The starting design is a nanobody against wall-associated receptor kinase-like 15 from Quercus suber. All structures and binding outcomes here come from computation, and none has been measured.

Target: MIPYPLSTGPSCGDPNYFSFNCNTTSGQVSFIAPSGTYRVASIDPDTRSFLIQVNDRGNPRLNHSLPFNLTSPRNFSTEVTDEVEIVWKPPREPICNTSANCNDWSHSTCKSARDGKRRCLCTFSYRWDGAMLKCRKG

Starting nanobody: QVQLVESGGALVQPGGSLRLSCAASGFTSDIIVARWYRQAPGKEREWVAGMWVLIGEASYEDSVKGRFTISRDDARNTVYLQMNSLKPEDTAVYYCNVVSTDEYWGQGTQVTVSS

Predicted structure:
């Protein structure tokens, strides 16, 4: 399982982060980009970053409308590893269909959001903190 | 069983156009990304174009930008590559690549650009 908001399917995580695939046999997680499919070496939710193995294929091409950015583009003159780091933007409030979908998201209720989707919006006096994945009083 | 079948490769004159098709069948899960690669004689296979199927966003290798367009027909589960202003350097076997639960490749279709 990969951490929210990252998604391996249309019904998990956040749809805007649906760029991952889990191999059905090995369980290996891959990052899917327009220019290729890359093995994910590690994911760090605290820094909202993950490492992909690029080997000799150069830096990946990313979709500019998706919430992923290269943080350390490979520099061939100084590279000591075959890995590249990608960060993701802090997500919006989680998608929901029913109030039960928001049980893991304290101080939220399932409501229609401005983007036309239903999301676990923070209740009175709370604001969504996408970096901490919670509603914070504030 | 999953199958990808490319078609549309042909011999054309420089400046001409072709549309390649990649018919996808046997998939039990939604297609996430569709791509085209090509391999010219004596060269390594290179990425040409890719499309994030759910949002329709496309990306292109620099040498084909403005000349090639990747697209998809949801009803027929078919991915296309429209190739305009073809050059001799575009001569290659073109391969369809699709990712869903796993990654799949077609057998390739030959495109030859020469007078």
């Amino acid at each position: 399982m990969i951490p929210y908001p990252l998604s391996t399917g249309p019904s998990c995580g956040d749809p805007n982060y649906f760029s991952f695939n889990c191999n059905t046999t090995s369980g290996q997680v891959s990052f899917i980009a327009p220019s290729g499919t890359y093995r994910v070496a590690s994911i760090d939710p605290d820094t909202r970053s993950f490492l992909i193995q690029v080997n000799d294929r150069g830096n990946p091409r990313l979709n500019h409308s998706l919430p992923f950015n290269l943080t350390s583009p490979r520099n061939f003159s100084t590279e000591v590893t075959d890995e590249v780091e990608i960060v993701w933007k802090p997500p919006r409030e989680p998608i929901c269909n029913t109030s039960a979908n928001c049980n893991d998201w304290s101080h939220s209720t399932c409501k229609s959001a401005r983007d036309g989707k239903r999301r676990c919006l923070c209740t009175f006096s709370y604001r969504w903190d996408g970096a901490m994945l919670k509603c914070r009083k504030g | 069983q999953v199958q990808l079948v490319e078609s549309g490769g042909a011999l054309v004159q420089p400046g001409g156009s072709l549309r390649l098709s990649c018919a996808a069948s046997g998939f039990t899960s939604d297609i996430i990304v569709a791509r085209w690669y090509r391999q010219a004689p004596g060269k390594e296979r290179e990425w040409v174009a890719g499309m994030w199927v759910l949002i329709g966003e496309a990306s292109y290798e620099d040498s084909v930008k403005g000349r090639f367009t990747i697209s998809r027909d949801d009803a027929r589960n078919t991915v296309y590559l429209q190739m305009n202003s073809l050059k001799p350097e575009d001569t290659a076997v073109y391969y369809c690549n699709v990712v869903s639960t796993d990654e799949y490749w077609g057998q390739g279709t030959q495109v030859t650009v020469s007078s």

Numbering runs sequentially along each chain, without an antibody scheme. The binder's CDR1 and framework Trp47 lie against the target's Ile32–Thr37 stretch. CDR2 reaches target Phe18, Ser19 and Asn63–Leu66, while CDR3 meets Asn21 and Asn23. Each round modifies the best design so far, called the working design.

Round 1. Binder Arg35, in CDR1, hydrogen-bonds to target Thr37 and the backbone of Ala33, Pro34 and Gly36. How would R35Y alter engagement with the target?

Prediction: It weakens engagement greatly, and no reliable pose emerges. Tyrosine probably cannot reproduce arginine's fan of hydrogen-bond donors.

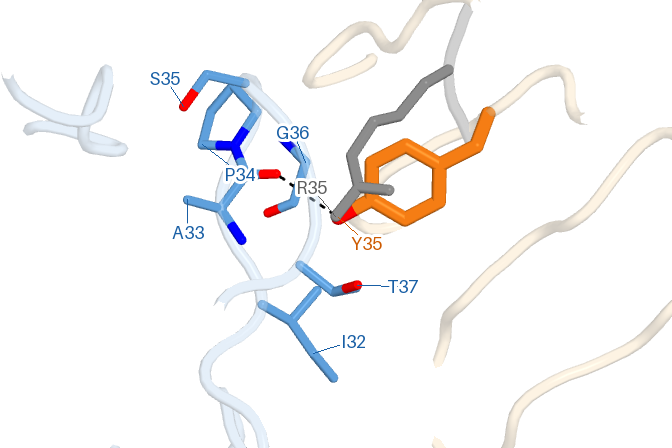
R35Y beside target Ile32–Thr37, with the old side chain gray, the new one orange and target residues blue. Dashes in these pictures mark polar contacts in a single prediction; some don't hold up in repeat predictions, and the text doesn't count them.

Round 2. Alongside the binder's Arg35, CDR1 Asp30 grazes target Pro10, and the backbone of CDR3 Thr101 bonds to target Asn21. Does D30V/R35L/T101Y do anything to binding?

Prediction: Yes, it weakens it sharply, leaving the pose uncertain. Leucine's side chain cannot hydrogen-bond, a plausible cause, though the other changes may contribute.

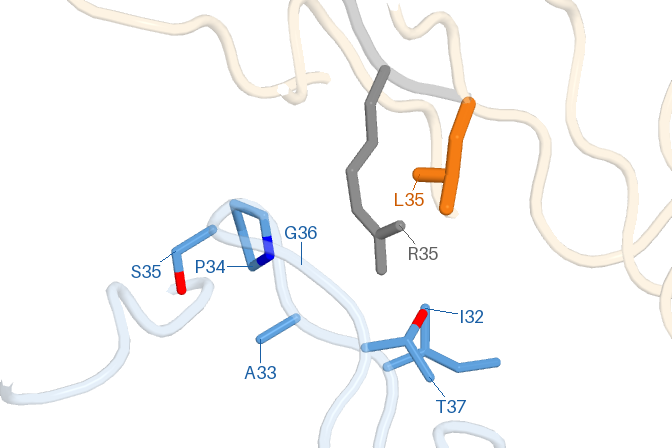
R35L beside target Ile32–Thr37.

Round 3. Binder Asp102, in CDR3, hydrogen-bonds to target Asn23. Can you tell whether D102P damages the interface?

Prediction: Binding likely holds. Proline only brushes target Asn21, and binder Ser100 loses its backbone bond there, but binder Glu103 gains a bond to target Thr37, perhaps compensating. The working design keeps Asp102.

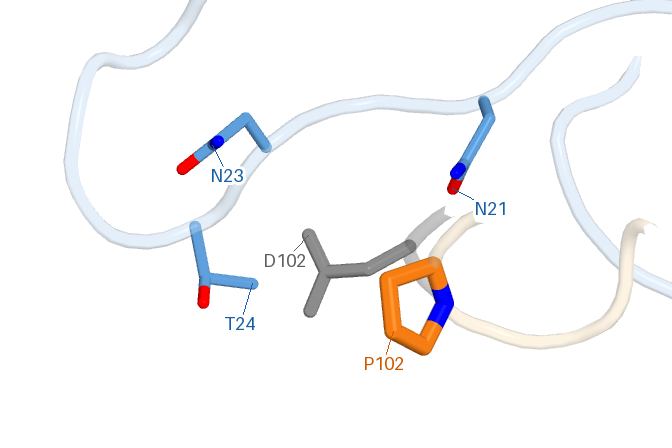
D102P with target Asn21, Asn23 and Thr24.

Round 4. The binder's CDR1 Ile32 packs against target Phe18 and Ile32. In CDR3, Thr101 bonds to target Asn21 and Glu103 grazes Thr37. If you tried I32L/T101D/E103D, what would you anticipate?

Prediction: A steep decline, with no dependable pose. Leucine's different branching or the added negative charge could be responsible, but the effects cannot be separated.

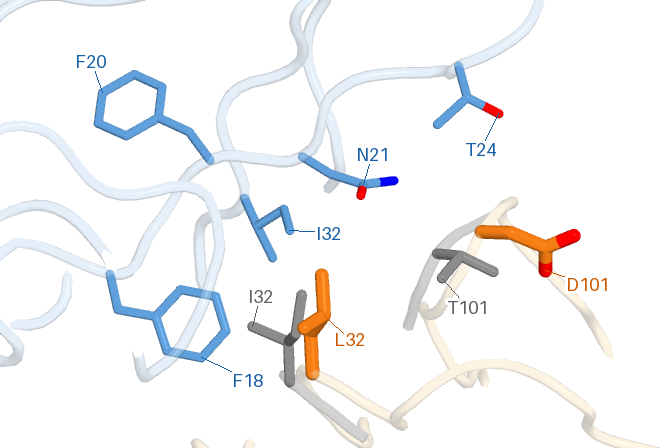
I32L and T101D near target Phe18, Asn21 and Ile32.

Round 5. Binder Glu57, in CDR2, rests on target Asn63 and hydrogen-bonds to Ser65 and the backbone of His64 and Ser65. Is the E57N variant a poorer binder than the working design?

Prediction: No, it is a better one, and E57N is carried forward. Asparagine retains just the Ser65 bond. Elsewhere, binder Asp30 settles against target Phe18, while binder Ile32 and Trp52 make new contacts with Ser19. A neutral amide may suit this loop better than a charge that is costly to shield from water.

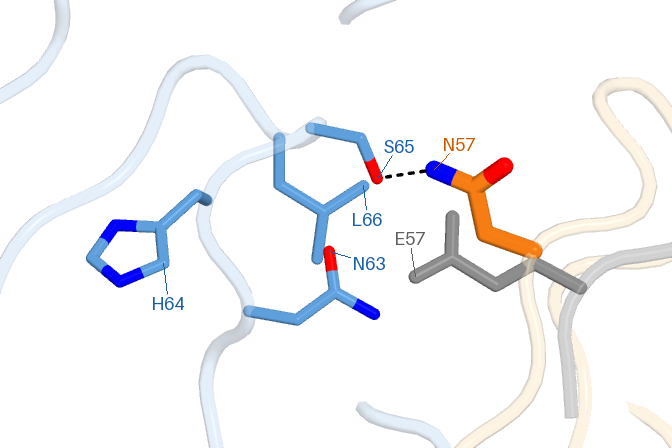
E57N beside target Asn63–Leu66.

Round 6. Binder Asp30 and CDR2 Leu54 both touch target Pro10 and Phe18, with Leu54 also reaching Pro15. Binder Asn57 bonds to Ser65. What does D30S/L54F/N57Q do to binding?

Prediction: Nothing notable, so the working design stays. Ser30 and Phe54 both contact target Pro10 and Phe18, though Phe54 misses Pro15. Gln57 bonds to target Asn63 and Ser65 and leans on Leu66. Gains and losses may cancel.

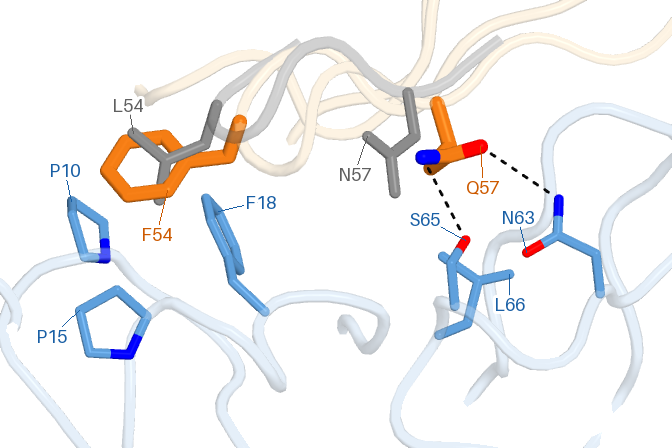
N57Q and L54F with target Pro10, Pro15, Phe18, Asn63, Ser65 and Leu66.

Round 7. Binder Trp52, in CDR2, hydrogen-bonds to target Ser19 and the Ile32 backbone, and packs against Ala33, Pro34 and Leu66. How would W52Y alter engagement?

Prediction: It strengthens engagement, and W52Y joins the working design. Tyrosine keeps those contacts and also packs against target Ser19 and Ile32. Binder Ile32 leaves Ser19, but binder Arg35 and Tyr37 reach target Ser35, and Ile55 reaches Pro15. The smaller ring probably lets the surfaces settle closer.

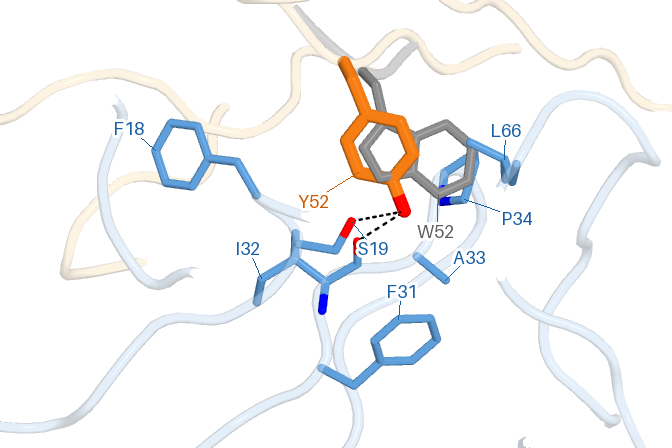
W52Y among target Phe18, Ser19, Phe31–Pro34 and Leu66.

Round 8. Binder Asp30 now rests against target Pro10. Does D30R make any difference to binding?

Prediction: Yes, it weakens it. Arginine touches target Pro10 and Phe18, but binder Ile55 loses Pro15. A long, positive side chain may disturb this nonpolar patch, although the contacts leave the cause unclear.

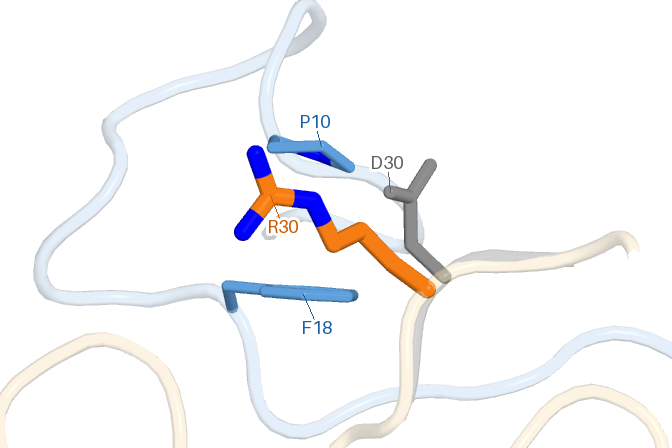
D30R with target Pro10 and Phe18.

Round 9. Binder Gly50, in CDR2, makes only glancing contact with target Pro34. Would G50F damage the interface?

Prediction: Yes, binding likely suffers badly. Phenylalanine presses against target Ile32, Ala33 and Pro34, while binder Asp30, Ile32 and Arg35 lose their packing with target Pro10, Ile32 and Ser35, respectively. The ring seems to wedge CDR1 away.

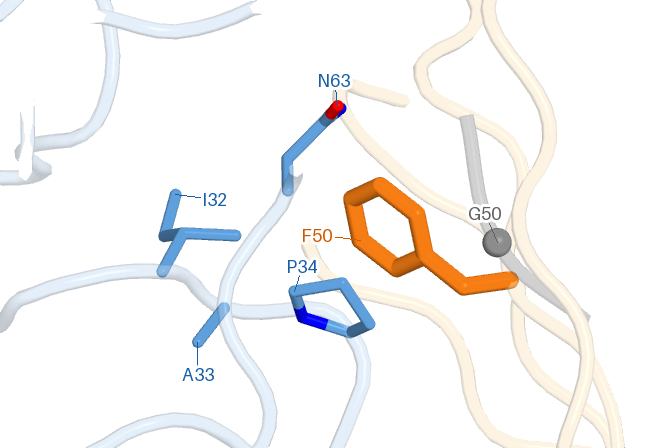
G50F with target Ile32–Pro34 and Asn63.

Round 10. In the binder's CDR1, Val33 touches target Ile32 and Ala34 has no lasting target contact. Binder Thr101 now just brushes Asn21. What would you expect from V33I/A34V/T101S?

Prediction: An improvement, and all three changes are kept. Ile33 spans target Ile32 and Pro34, Val34 still has no steady contact, and Ser101 skims Asn21. Binder Tyr52 loses its Ser19 bond, while Arg35 and Asn57 stop packing against target Ser35 and Leu66. Fuller nonpolar coverage by Ile33 could explain the gain, but no change is tested alone.

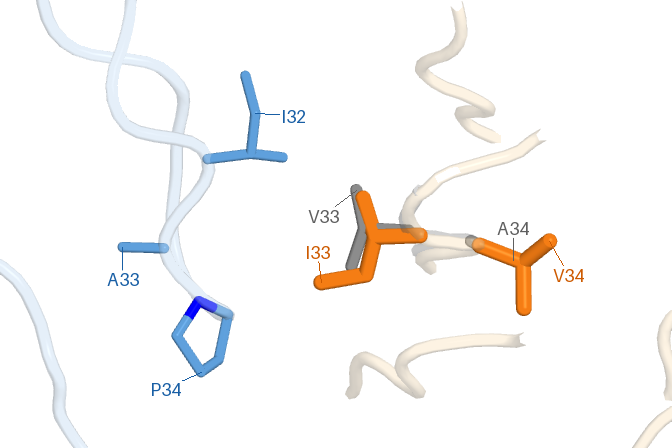
V33I and A34V near target Ile32–Pro34.

Round 11. Binder Tyr52 packs against target Ser19, Ile32, Pro34 and Leu66 and bonds to the Ile32 backbone. Is the Y52W variant a poorer binder than the working design?

Prediction: Yes, far poorer. Tryptophan gives up Pro34 and the backbone bond. Binder Leu54 and Ile55 lose target Pro10 and Pro15, respectively, and Ser59 loses its bond to target Asn63. As round 7 suggests, the larger ring probably fits less well.

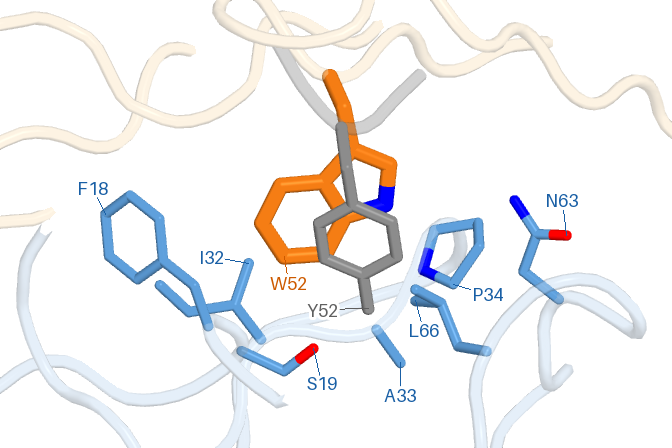
Y52W among target Phe18, Ser19, Ile32–Pro34, Asn63 and Leu66.

Round 12. Binder Arg35 still bonds to the target backbone and Thr37. What does R35E do to binding?

Prediction: It weakens binding severely, and no trustworthy pose is found. Glutamate accepts hydrogen bonds, whereas the backbone oxygens here presumably need a donor.

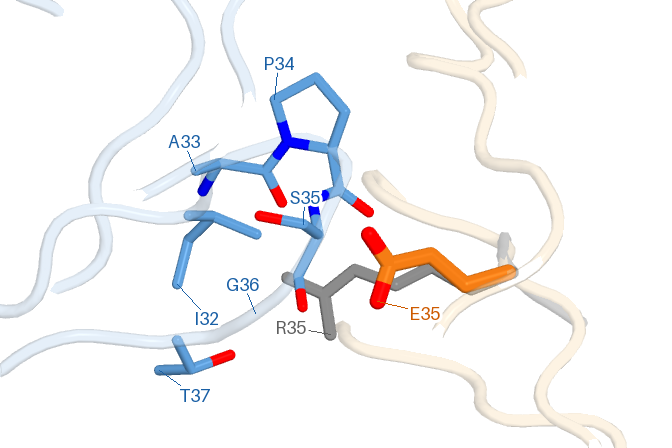
R35E, laid onto the earlier design's pose, beside target Ile32–Thr37.

Round 13. Binder Asn57 hydrogen-bonds to target Ser65. How would N57Q on its own alter engagement?

Prediction: It leaves engagement about the same, and Asn57 stays. Glutamine trades that bond for packing against target Leu66, and binder Asp62 loses its salt bridge to target Arg61. Either neutral amide seems acceptable, so charge may matter more than length here.

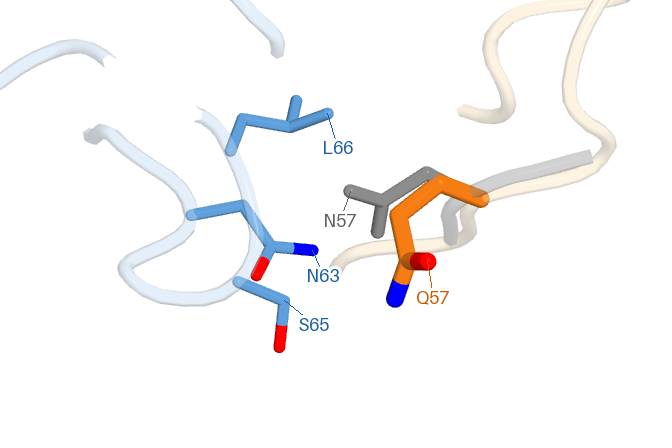
N57Q with target Asn63, Ser65 and Leu66.

Round 14. Binder Ile33 and Tyr52 both cover target Ile32 and Pro34, next to the backbone that binder Arg35 holds. Does I33R/R35K/Y52S affect binding?

Prediction: Yes, it weakens it drastically, with no credible pose. Arg33 brings charge to a nonpolar contact, Lys35 lacks arginine's broad donor group, and Ser52 has no ring. Any of these could be responsible.

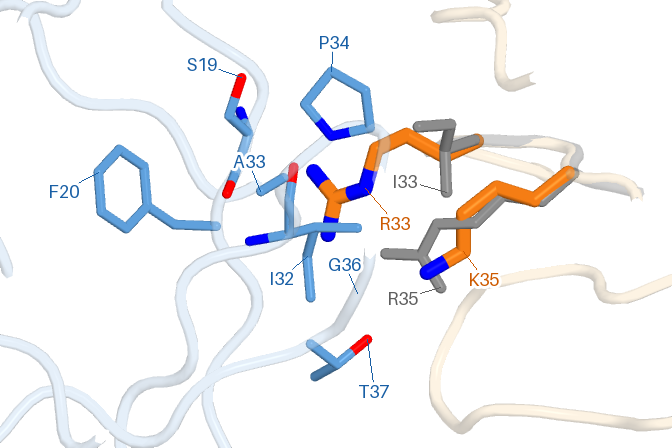
R35K and I33R, laid onto the earlier design's pose, near target Ser19, Ile32–Pro34, Gly36 and Thr37.

Round 15. Binder Ile32 touches target Phe18, Asn21 and Ile32, binder Leu54 covers Pro10, Pro15 and Phe18, and binder Glu103 bonds to Thr37. Can you tell whether I32G/L54A/E103S harms the interface?

Prediction: Yes, binding likely suffers heavily, and the pose is unresolved. Stripping nonpolar cover from target Phe18 is a plausible cause, though shortening Glu103 may also matter.

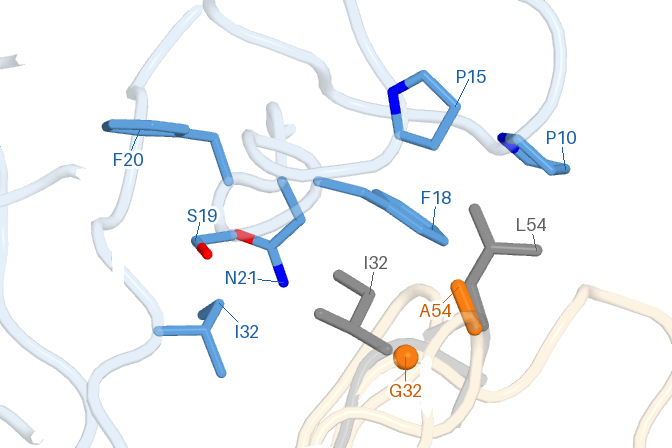
I32G and L54A, laid onto the earlier design's pose, near target Pro10, Pro15, Phe18–Asn21 and Ile32.

Round 16. Binder Arg35 packs against target Gly36 amid its hydrogen bonds. If you tried R35S, what would you anticipate?

Prediction: A large decline, with no convincing pose. Serine is probably too short to bridge these partners, and like the other replacements it lacks arginine's guanidinium group.

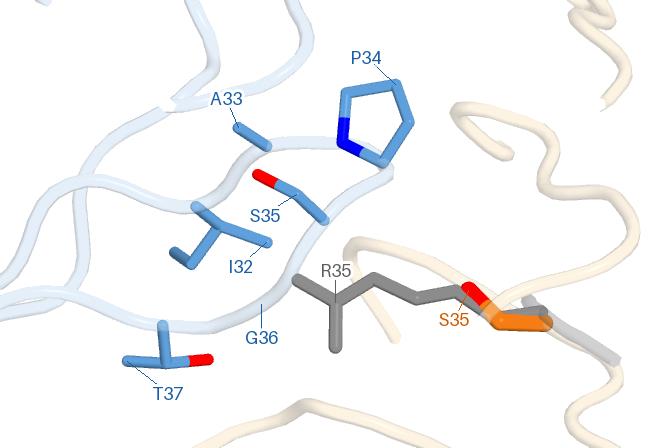
R35S beside target Ile32–Thr37.

The best design overall comes from round 10 and carries V33I/A34V/W52Y/E57N/T101S. It is predicted to bind far better than the start, with a confidently modelled interface.

Final nanobody: QVQLVESGGALVQPGGSLRLSCAASGFTSDIIIVRWYRQAPGKEREWVAGMYVLIGNASYEDSVKGRFTISRDDARNTVYLQMNSLKPEDTAVYYCNVVSSDEYWGQGTQVTVSS

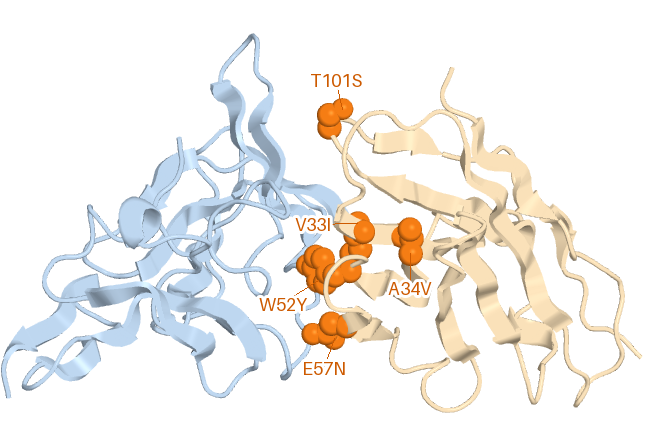
The whole final complex, with the target pale blue, the binder pale orange and side chains that differ from the start as orange spheres.

For this target, the predictions favor arginine at binder position 35, donating hydrogen bonds to target Thr37 and the nearby backbone. They favor tyrosine at binder 52 and nonpolar Ile33 over target Ile32 and Pro34, with room left at binder Gly50. Binder Ile32, Leu54 and Ile55 cover the patch formed by target Pro10, Pro15 and Phe18, and framework Trp47 lies against Pro34, although their individual contributions are untested. Binder position 57 does best with a neutral amide, while 102 tolerates proline.

The predictions argue against replacing binder Arg35, putting a bulky ring at 50, or using tryptophan at 52, glutamate at 57 or arginine at 30. Extra contacts at one position can cost the fit of its neighbours.